User: Here is the target, a bacterial DUF7674 domain-containing protein: MSKQQVPLDKFPSYWSELFPEFKESEEFDETNMGIPYTFLADFGRFFMDRLRKAGETDAVVKKTFTVMNEMFNDPATDPEVINLMQIELCEILASSKKGLALATKLLSGKSLEYLNMARKWLNPVNY
And the starting 94-residue minibinder: MLEVRFKFKSRENAEQGAEFFRKRLGDMEVEVVEDPEDPSKVLLVPRPLKDLSSRENVVEFEVKDGPLGPEELNVLLFLLMRPVRRAREEARRQ

Structure prediction before any mutation:
């Protein structure tokens, strides 16, 4: 299953195969494989721990940014997966000084646009 | 117990938000109810099926009146998932 054609309900299976380190981590909860938003929130904790400890030299951190750039910038990516990744990954990056700096450096094109949208949502005018 | 409330002037918009949440969030029970404190308003109340916090925690957002397009719906989901994520983190630490 290619990343361009991954529907929302298949995203946890797809993502867990991309990140075997996550499947072996304490953050992985198999019961969340049917709940993409909760699944990716679990990954987000795992990812941010590695980002805090090693930053861009960590293989998981590098791969996460690479996949974000590929999927956000591919017009064939399922809009539901775009939303999922923006809400769960861009939020935690935008909420972290180190995360925001690194994401701003490493994300490009649509990825950077989605990050900046999430930054605006952290301080929404009408909530 | 975490409770996130979205306060709407329009019941139609609250129901649209509820449908949007239900389609995407299988671990939540989603209600649309009249606001008992303001009869001109309607509350959209997504509740995690599992109690995520040992403390009572109510987070309320007033939603601007107007059409809910795709971006507005994503903002609602974003505003919901942020406190839910934090409550889940707290529950994991006990």
Where do they meet?

Model: The binder's second helix lies against a mostly helical site. Its nonpolar side chains meet target Y37, I87, W121 and L122, while its arginines reach target E27, T38, E88 and E91. Binder R24, L25 and D27 add contacts around target I35, Y37, T38 and E80. All structures and outcomes here are a model's predictions, plausible but unverified by measurement.

User: Taking the starting binder as the baseline, is L52->I with N74->P an upgrade?

Model: No, it's a large predicted downgrade, with no reliable bound arrangement. Binder N74, in the second helix, hydrogen-bonds to target N83, which proline's side chain cannot do. Loop residue L52 has no lasting contact. Neither substitution can be blamed individually.

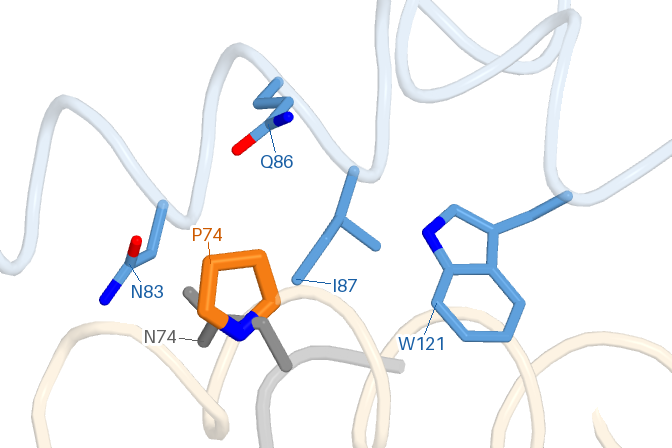
N74->P near target N83, I87 and W121, with the old side chain gray, the new one orange and target residues blue. The close-ups each come from a single predicted structure, whose polar contacts are dashed; the description keeps to bonds found in a majority of the models.

User: Say whether L77->R with R85->K raises binding.

Model: It doesn't; predicted binding drops sharply, and the model cannot place the binder confidently. Binder L77 rests on target Y37 and I87, probably a poor place for a charge. Binder R85 pairs with target E88 and E91 and hydrogen-bonds to the I87 backbone, a network lysine may struggle to span.

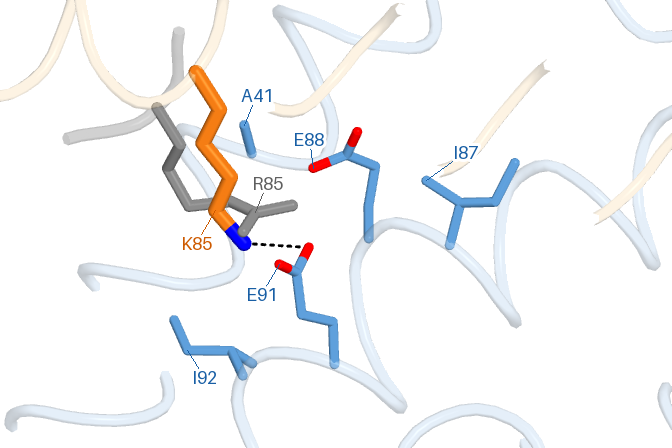
R85->K beside target I87, E88, E91 and I92.

User: Up, down or flat: how does E62->R with E89->D affect binding?

Model: Up, by prediction. On the fourth strand, binder R62 makes a backbone-to-backbone hydrogen bond with target Y127, which E62 only grazes, and binder V63 now rests on that tyrosine. In the second helix, the shorter D89 adds a salt bridge to target R45. Either could help, and both enter the baseline.

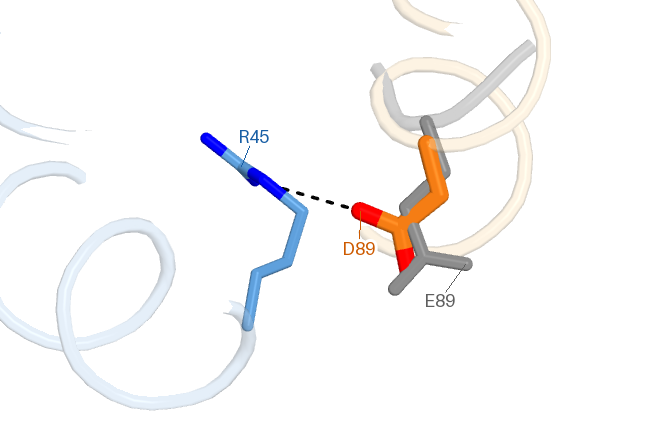
E89->D beside target R45.

User: What happens to affinity when N74->F and D89->E are introduced?

Model: Predicted affinity falls steeply, and no convincing complex emerges. Phenylalanine cannot keep the hydrogen bond to target N83 and may be too bulky there. Position 89 reverts to the glutamate that earlier lacked the salt bridge to target R45.

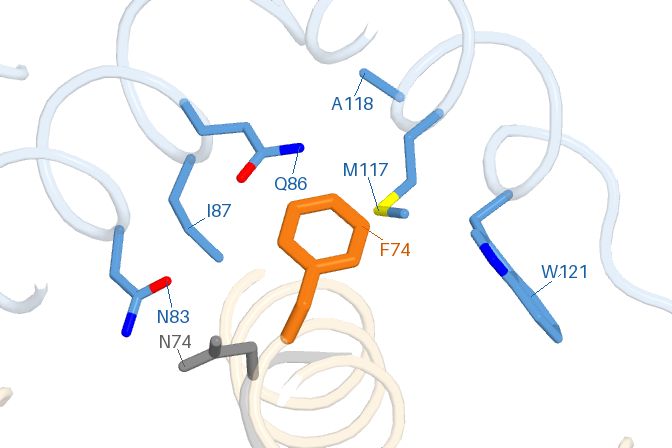
N74->F near target N83, I87 and W121.

User: Is the variant with R24->Q, L76->A and F78->M an upgrade or a downgrade?

Model: A large predicted downgrade, with the binder's placement uncertain. Binder R24, in the first helix, loses the charge that pairs with target E80. Alanine shortens L76, which touches target Y127. Methionine replaces the F78 ring, nestled among target I87, E91, A118, W121 and L122. Any of these could matter.

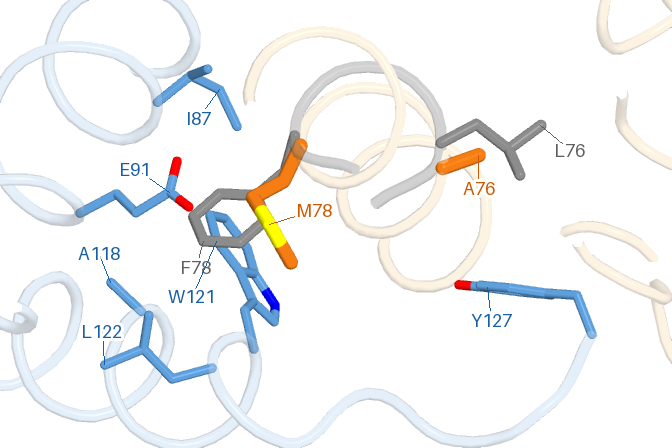
F78->M and L76->A with target I87, W121, L122 and Y127.

User: Is complex formation favoured or disfavoured by R82->P with R88->K?

Model: Strongly disfavoured in the model, which finds no dependable binding mode. Proline removes binder R82's salt bridge to target E91 and could distort the middle of the helix. Lysine may not reproduce binder R88's hydrogen bond to target T38.

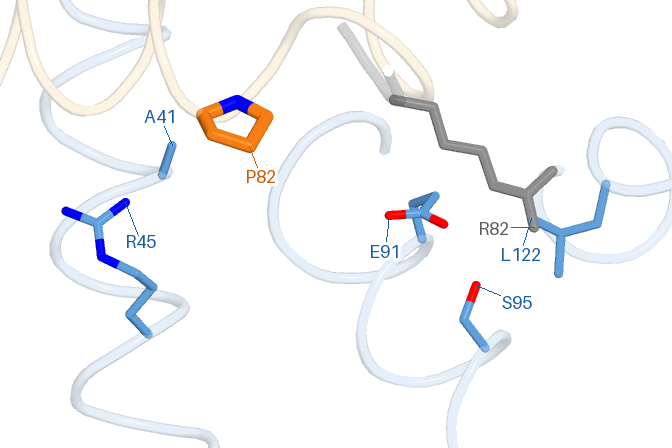
R82->P, overlaid on the earlier design's pose, near target E91 and L122.

User: Is the design with P46->V, N74->P and V75->M an upgrade over the baseline?

Model: Yes, it's a predicted upgrade, and all three are carried forward. Binder P74 gives up the hydrogen bond but still lies against target N83; proline often suits a helix's first turn. M75 touches target W121 and Y127 as valine does, perhaps fitting them more snugly. V46, on the third strand, stays off the target, and binder D89 loses its bridge to target R45. Credit can't be divided, but N74->P is evidently tolerable in this combination.

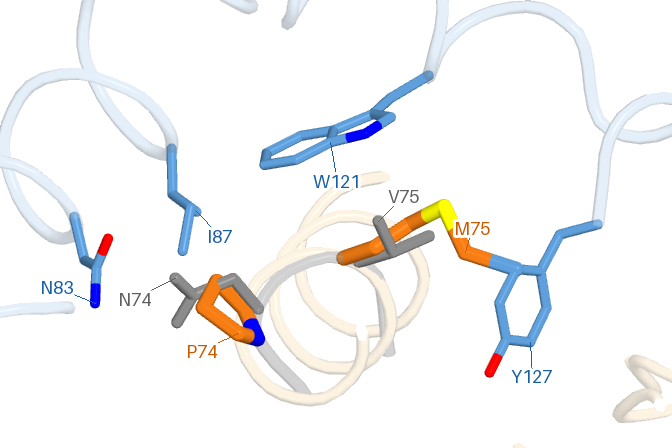
N74->P and V75->M with target N83, W121 and Y127.

User: Say whether K50->Q, L77->N and D89->E together raise binding.

Model: They don't; they lower it greatly in the model, leaving no trustworthy complex. Binder loop residue K50 has no stable contact, and D89 now only brushes target R45. The likeliest cause is polar asparagine replacing leucine against target Y37 and I87.

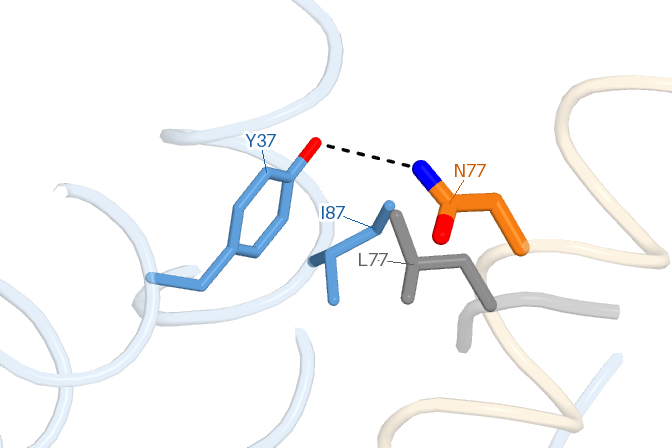
L77->N beside target Y37 and I87.

User: Up, down or flat for L68->F with R88->K?

Model: Far down, as predicted. Binder K88 scarcely reaches target T38, losing arginine's hydrogen bond, and binder K64 comes off target Y127. Loop position 68 has no consistent contact either way, so I suspect the lysine substitution, though an indirect effect of phenylalanine is possible.

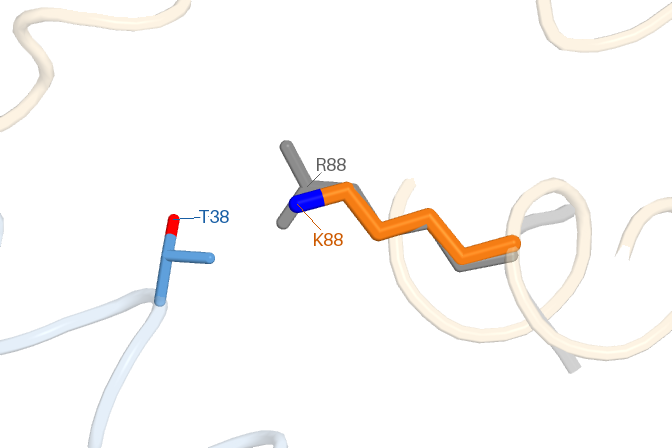
R88->K beside target T38.

User: What happens to affinity with R62->K, V63->A and D89->E?

Model: Predicted affinity holds about steady, so the baseline stays. Binder K62 and A63 only skim target N126 and Y127, and E89 leaves target R45, while binder M75 gains contact with target P124. Valine's packing on Y127 and the aspartate at 89 both look dispensable here.

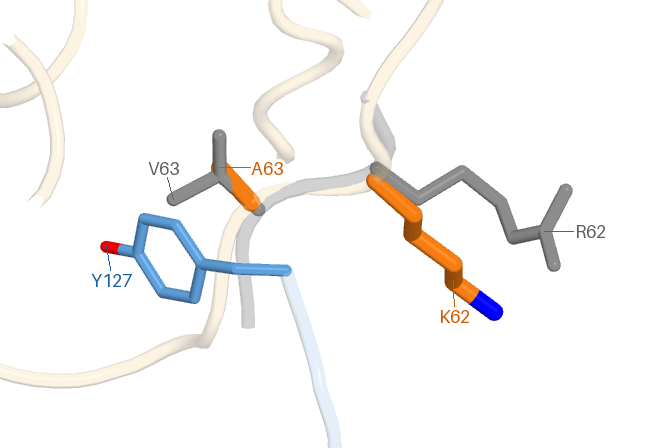
V63->A and R62->K beside target Y127.

User: Is G26->S with R86->E an upgrade or a downgrade?

Model: Neither; it's a predicted sideways move and isn't kept. Binder loop position 26 grazes target I35 with either residue. Helix position 86 doesn't engage the target, which probably explains why reversing its charge matters little.

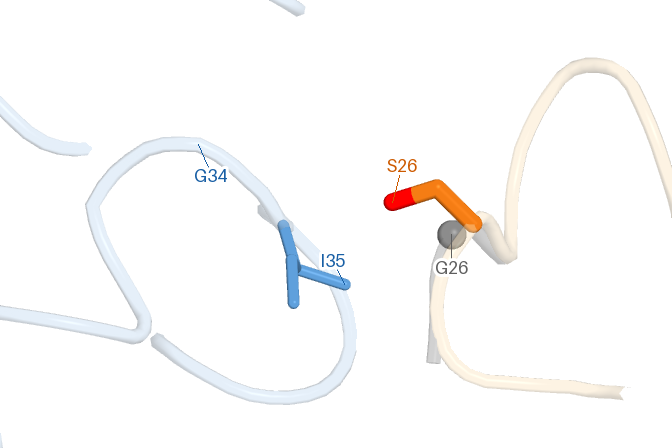
G26->S near target G34 and I35.

User: Is complex formation favoured or disfavoured by R24->H with M81->S?

Model: Heavily disfavoured, the model predicts. Binder H24 stays on target Y37 but offers target E80 a hydrogen bond in place of a salt bridge, and binder K23 takes over the pairing. In the second helix, small, polar S81 largely loses methionine's contact with target I87. Both losses may count.

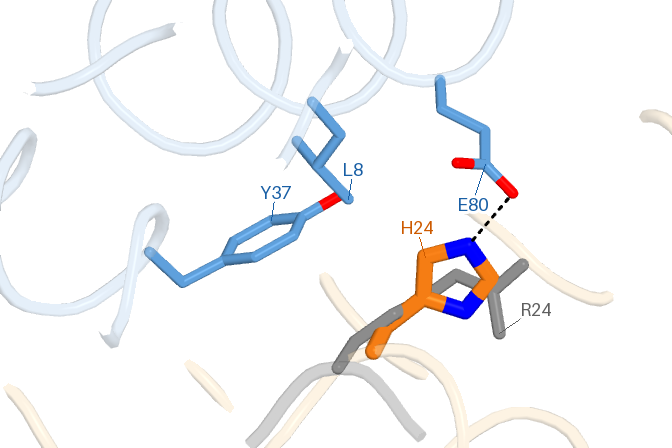
R24->H with target L8, Y37 and E80.

User: Is L25->V with V63->A an upgrade over the baseline?

Model: No, it's a large predicted downgrade. Binder V25 still touches target Y37 and gains a backbone hydrogen bond to target T38, but the binder shifts. Its R24 moves from target Y37 to L8, its D27 releases target I35 and T38, and A63 loses target Y127. Since V63->A is tolerated earlier, the shorter, branched valine at 25 is the stronger suspect.

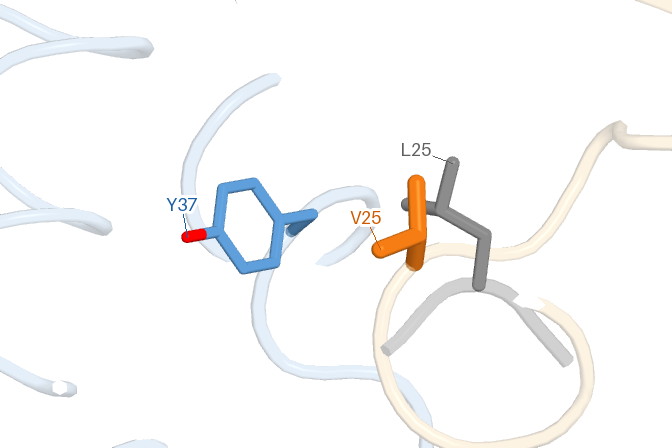
L25->V beside target Y37.

User: Say whether L25->E, K64->R and L77->R together raise binding.

Model: They don't; predicted binding is far weaker, with no settled placement. Both binder leucines lie against target Y37, so charges there probably spoil a nonpolar patch. Arginine at loop position 64, where lysine touches target Y127, is chemically milder, but its effect isn't separable.

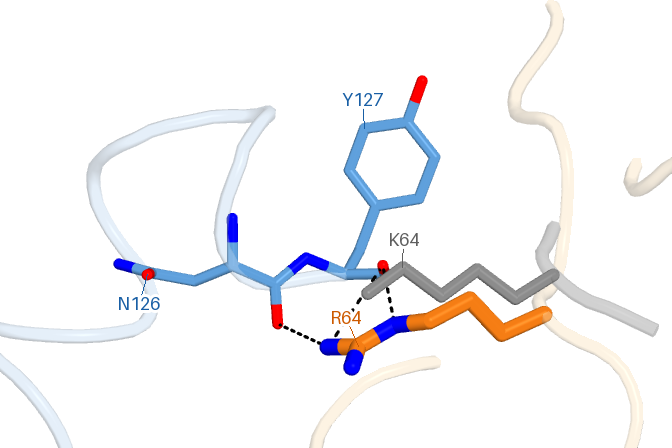
K64->R near target N126 and Y127.

User: Up, down or flat for R55->K with R62->E?

Model: Flat, by prediction, and the baseline is unchanged. Binder loop position 55 stays clear of the target, and 62 just brushes target Y127 with either charge. Binder K64 and L79 pick up target N126 and P124, respectively, without evident benefit. Arginine at 62 seems unnecessary in this background.

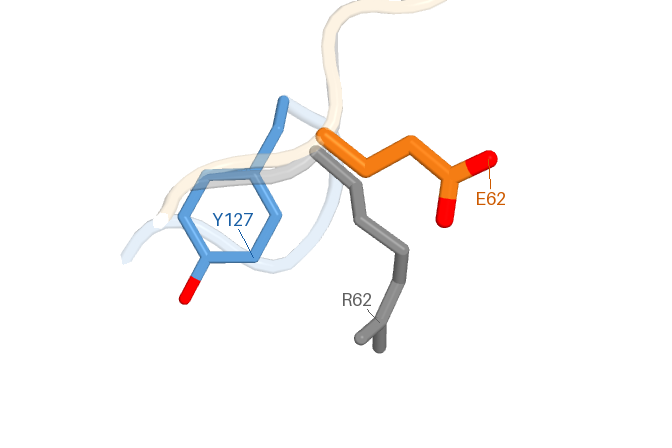
R62->E beside target Y127.

User: What happens to affinity with L76->H, R82->Q and D89->E?

Model: Predicted affinity falls a long way. Neutral binder Q82 loses the salt bridge to target E91 and most of the contact with target L122, the likeliest cause. Position 76 has no firm target contact before or after, and E89 is tolerated in another design.

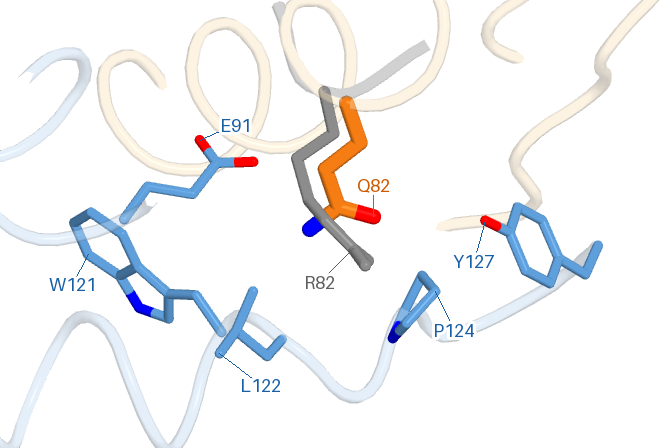
R82->Q with target E91, W121 and L122.

User: Is R24->H with E71->A an upgrade or a downgrade?

Model: A large predicted downgrade. Binder H24 touches target L8, Y37 and E80, but histidine is mostly neutral and forms no salt bridge. Binder K23 again pairs with E80, apparently without compensating. Helix position 71 only grazes target W121 either way, so suspicion falls on losing R24.

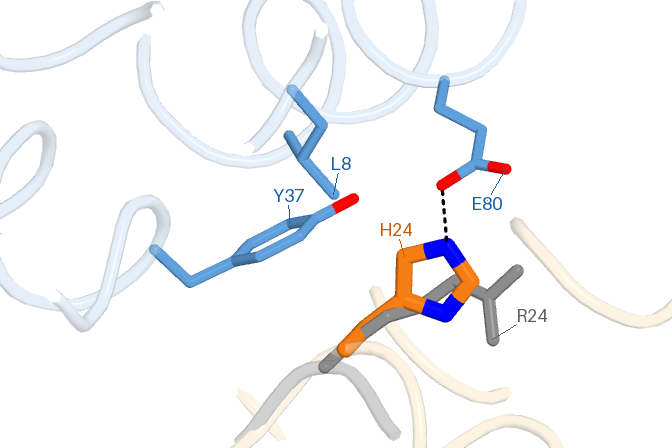
R24->H among target L8, Y37 and E80.

User: Is complex formation favoured or disfavoured by R62->K, L76->F and F78->Y?

Model: Strongly disfavoured in the prediction. Binder Y78 keeps target E91, W121 and L122 but loses I87 and A118, suggesting that its hydroxyl fits this largely nonpolar pocket poorly. Binder K62 still skims target Y127, and F76 makes no lasting contact, though it could act indirectly. Binder D89 regains its bridge to target R45 without rescuing the design.

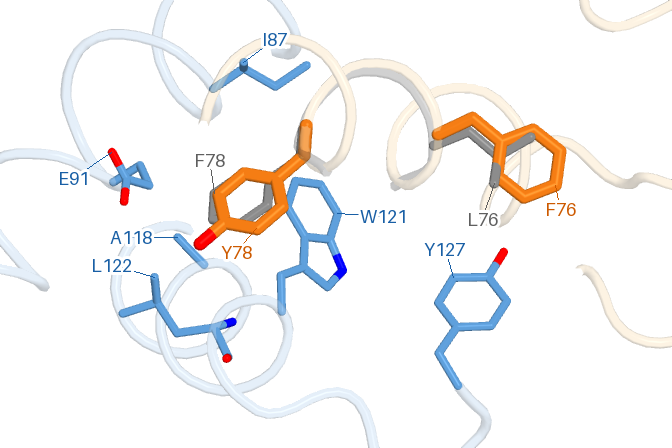
F78->Y and L76->F with target I87, A118, W121 and Y127.

User: Is F78->I with R85->L an upgrade over the baseline?

Model: No, it's a large predicted downgrade, and the model cannot settle on a complex. Isoleucine probably fills the pocket by target W121 less well than a flat ring. Leucine at 85 might still touch target I92 but cannot pair with target E88 or E91.

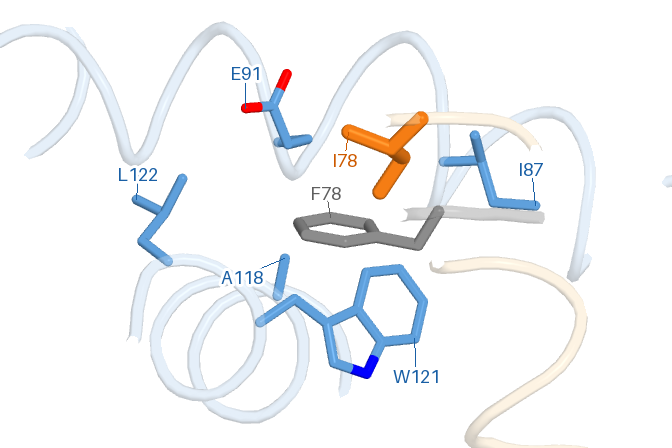
F78->I among target I87, A118, W121 and L122.

User: Which design is best overall?

Model: The one carrying P46->V, E62->R, N74->P, V75->M and E89->D. Its modelled interface is confident, and it is predicted to bind far better than the start: MLEVRFKFKSRENAEQGAEFFRKRLGDMEVEVVEDPEDPSKVLLVVRPLKDLSSRENVVEFRVKDGPLGPEELPMLLFLLMRPVRRARDEARRQ

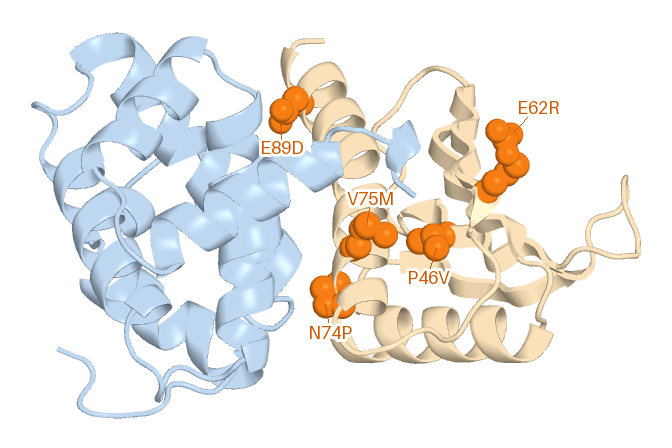
The final complex, with the target pale blue, the binder pale orange and side chains that differ from the start as orange spheres.

User: What does this target want from a binder?

Model: The predictions favour a nonpolar helix face bordered by arginines, though substitutions come in groups, so each position's role is inferred. Keep binder F78 in the pocket of target I87, A118, W121 and L122, leucines at 25 and 77 against target Y37, and M81 on target I87. Binder P74 and M75 suit target N83 and W121 in the best combination.

Around that core, the model favours binder R24 for target E80, R82 and R85 for the acidic patch of target E88 and E91, and R88 for target T38. Binder positions 26, 55, 62, 63, 86 and 89 look more forgiving. Avoid polar or charged replacements in the nonpolar core, even modest changes to F78 or L25, and shorter or neutral stand-ins for those key arginines.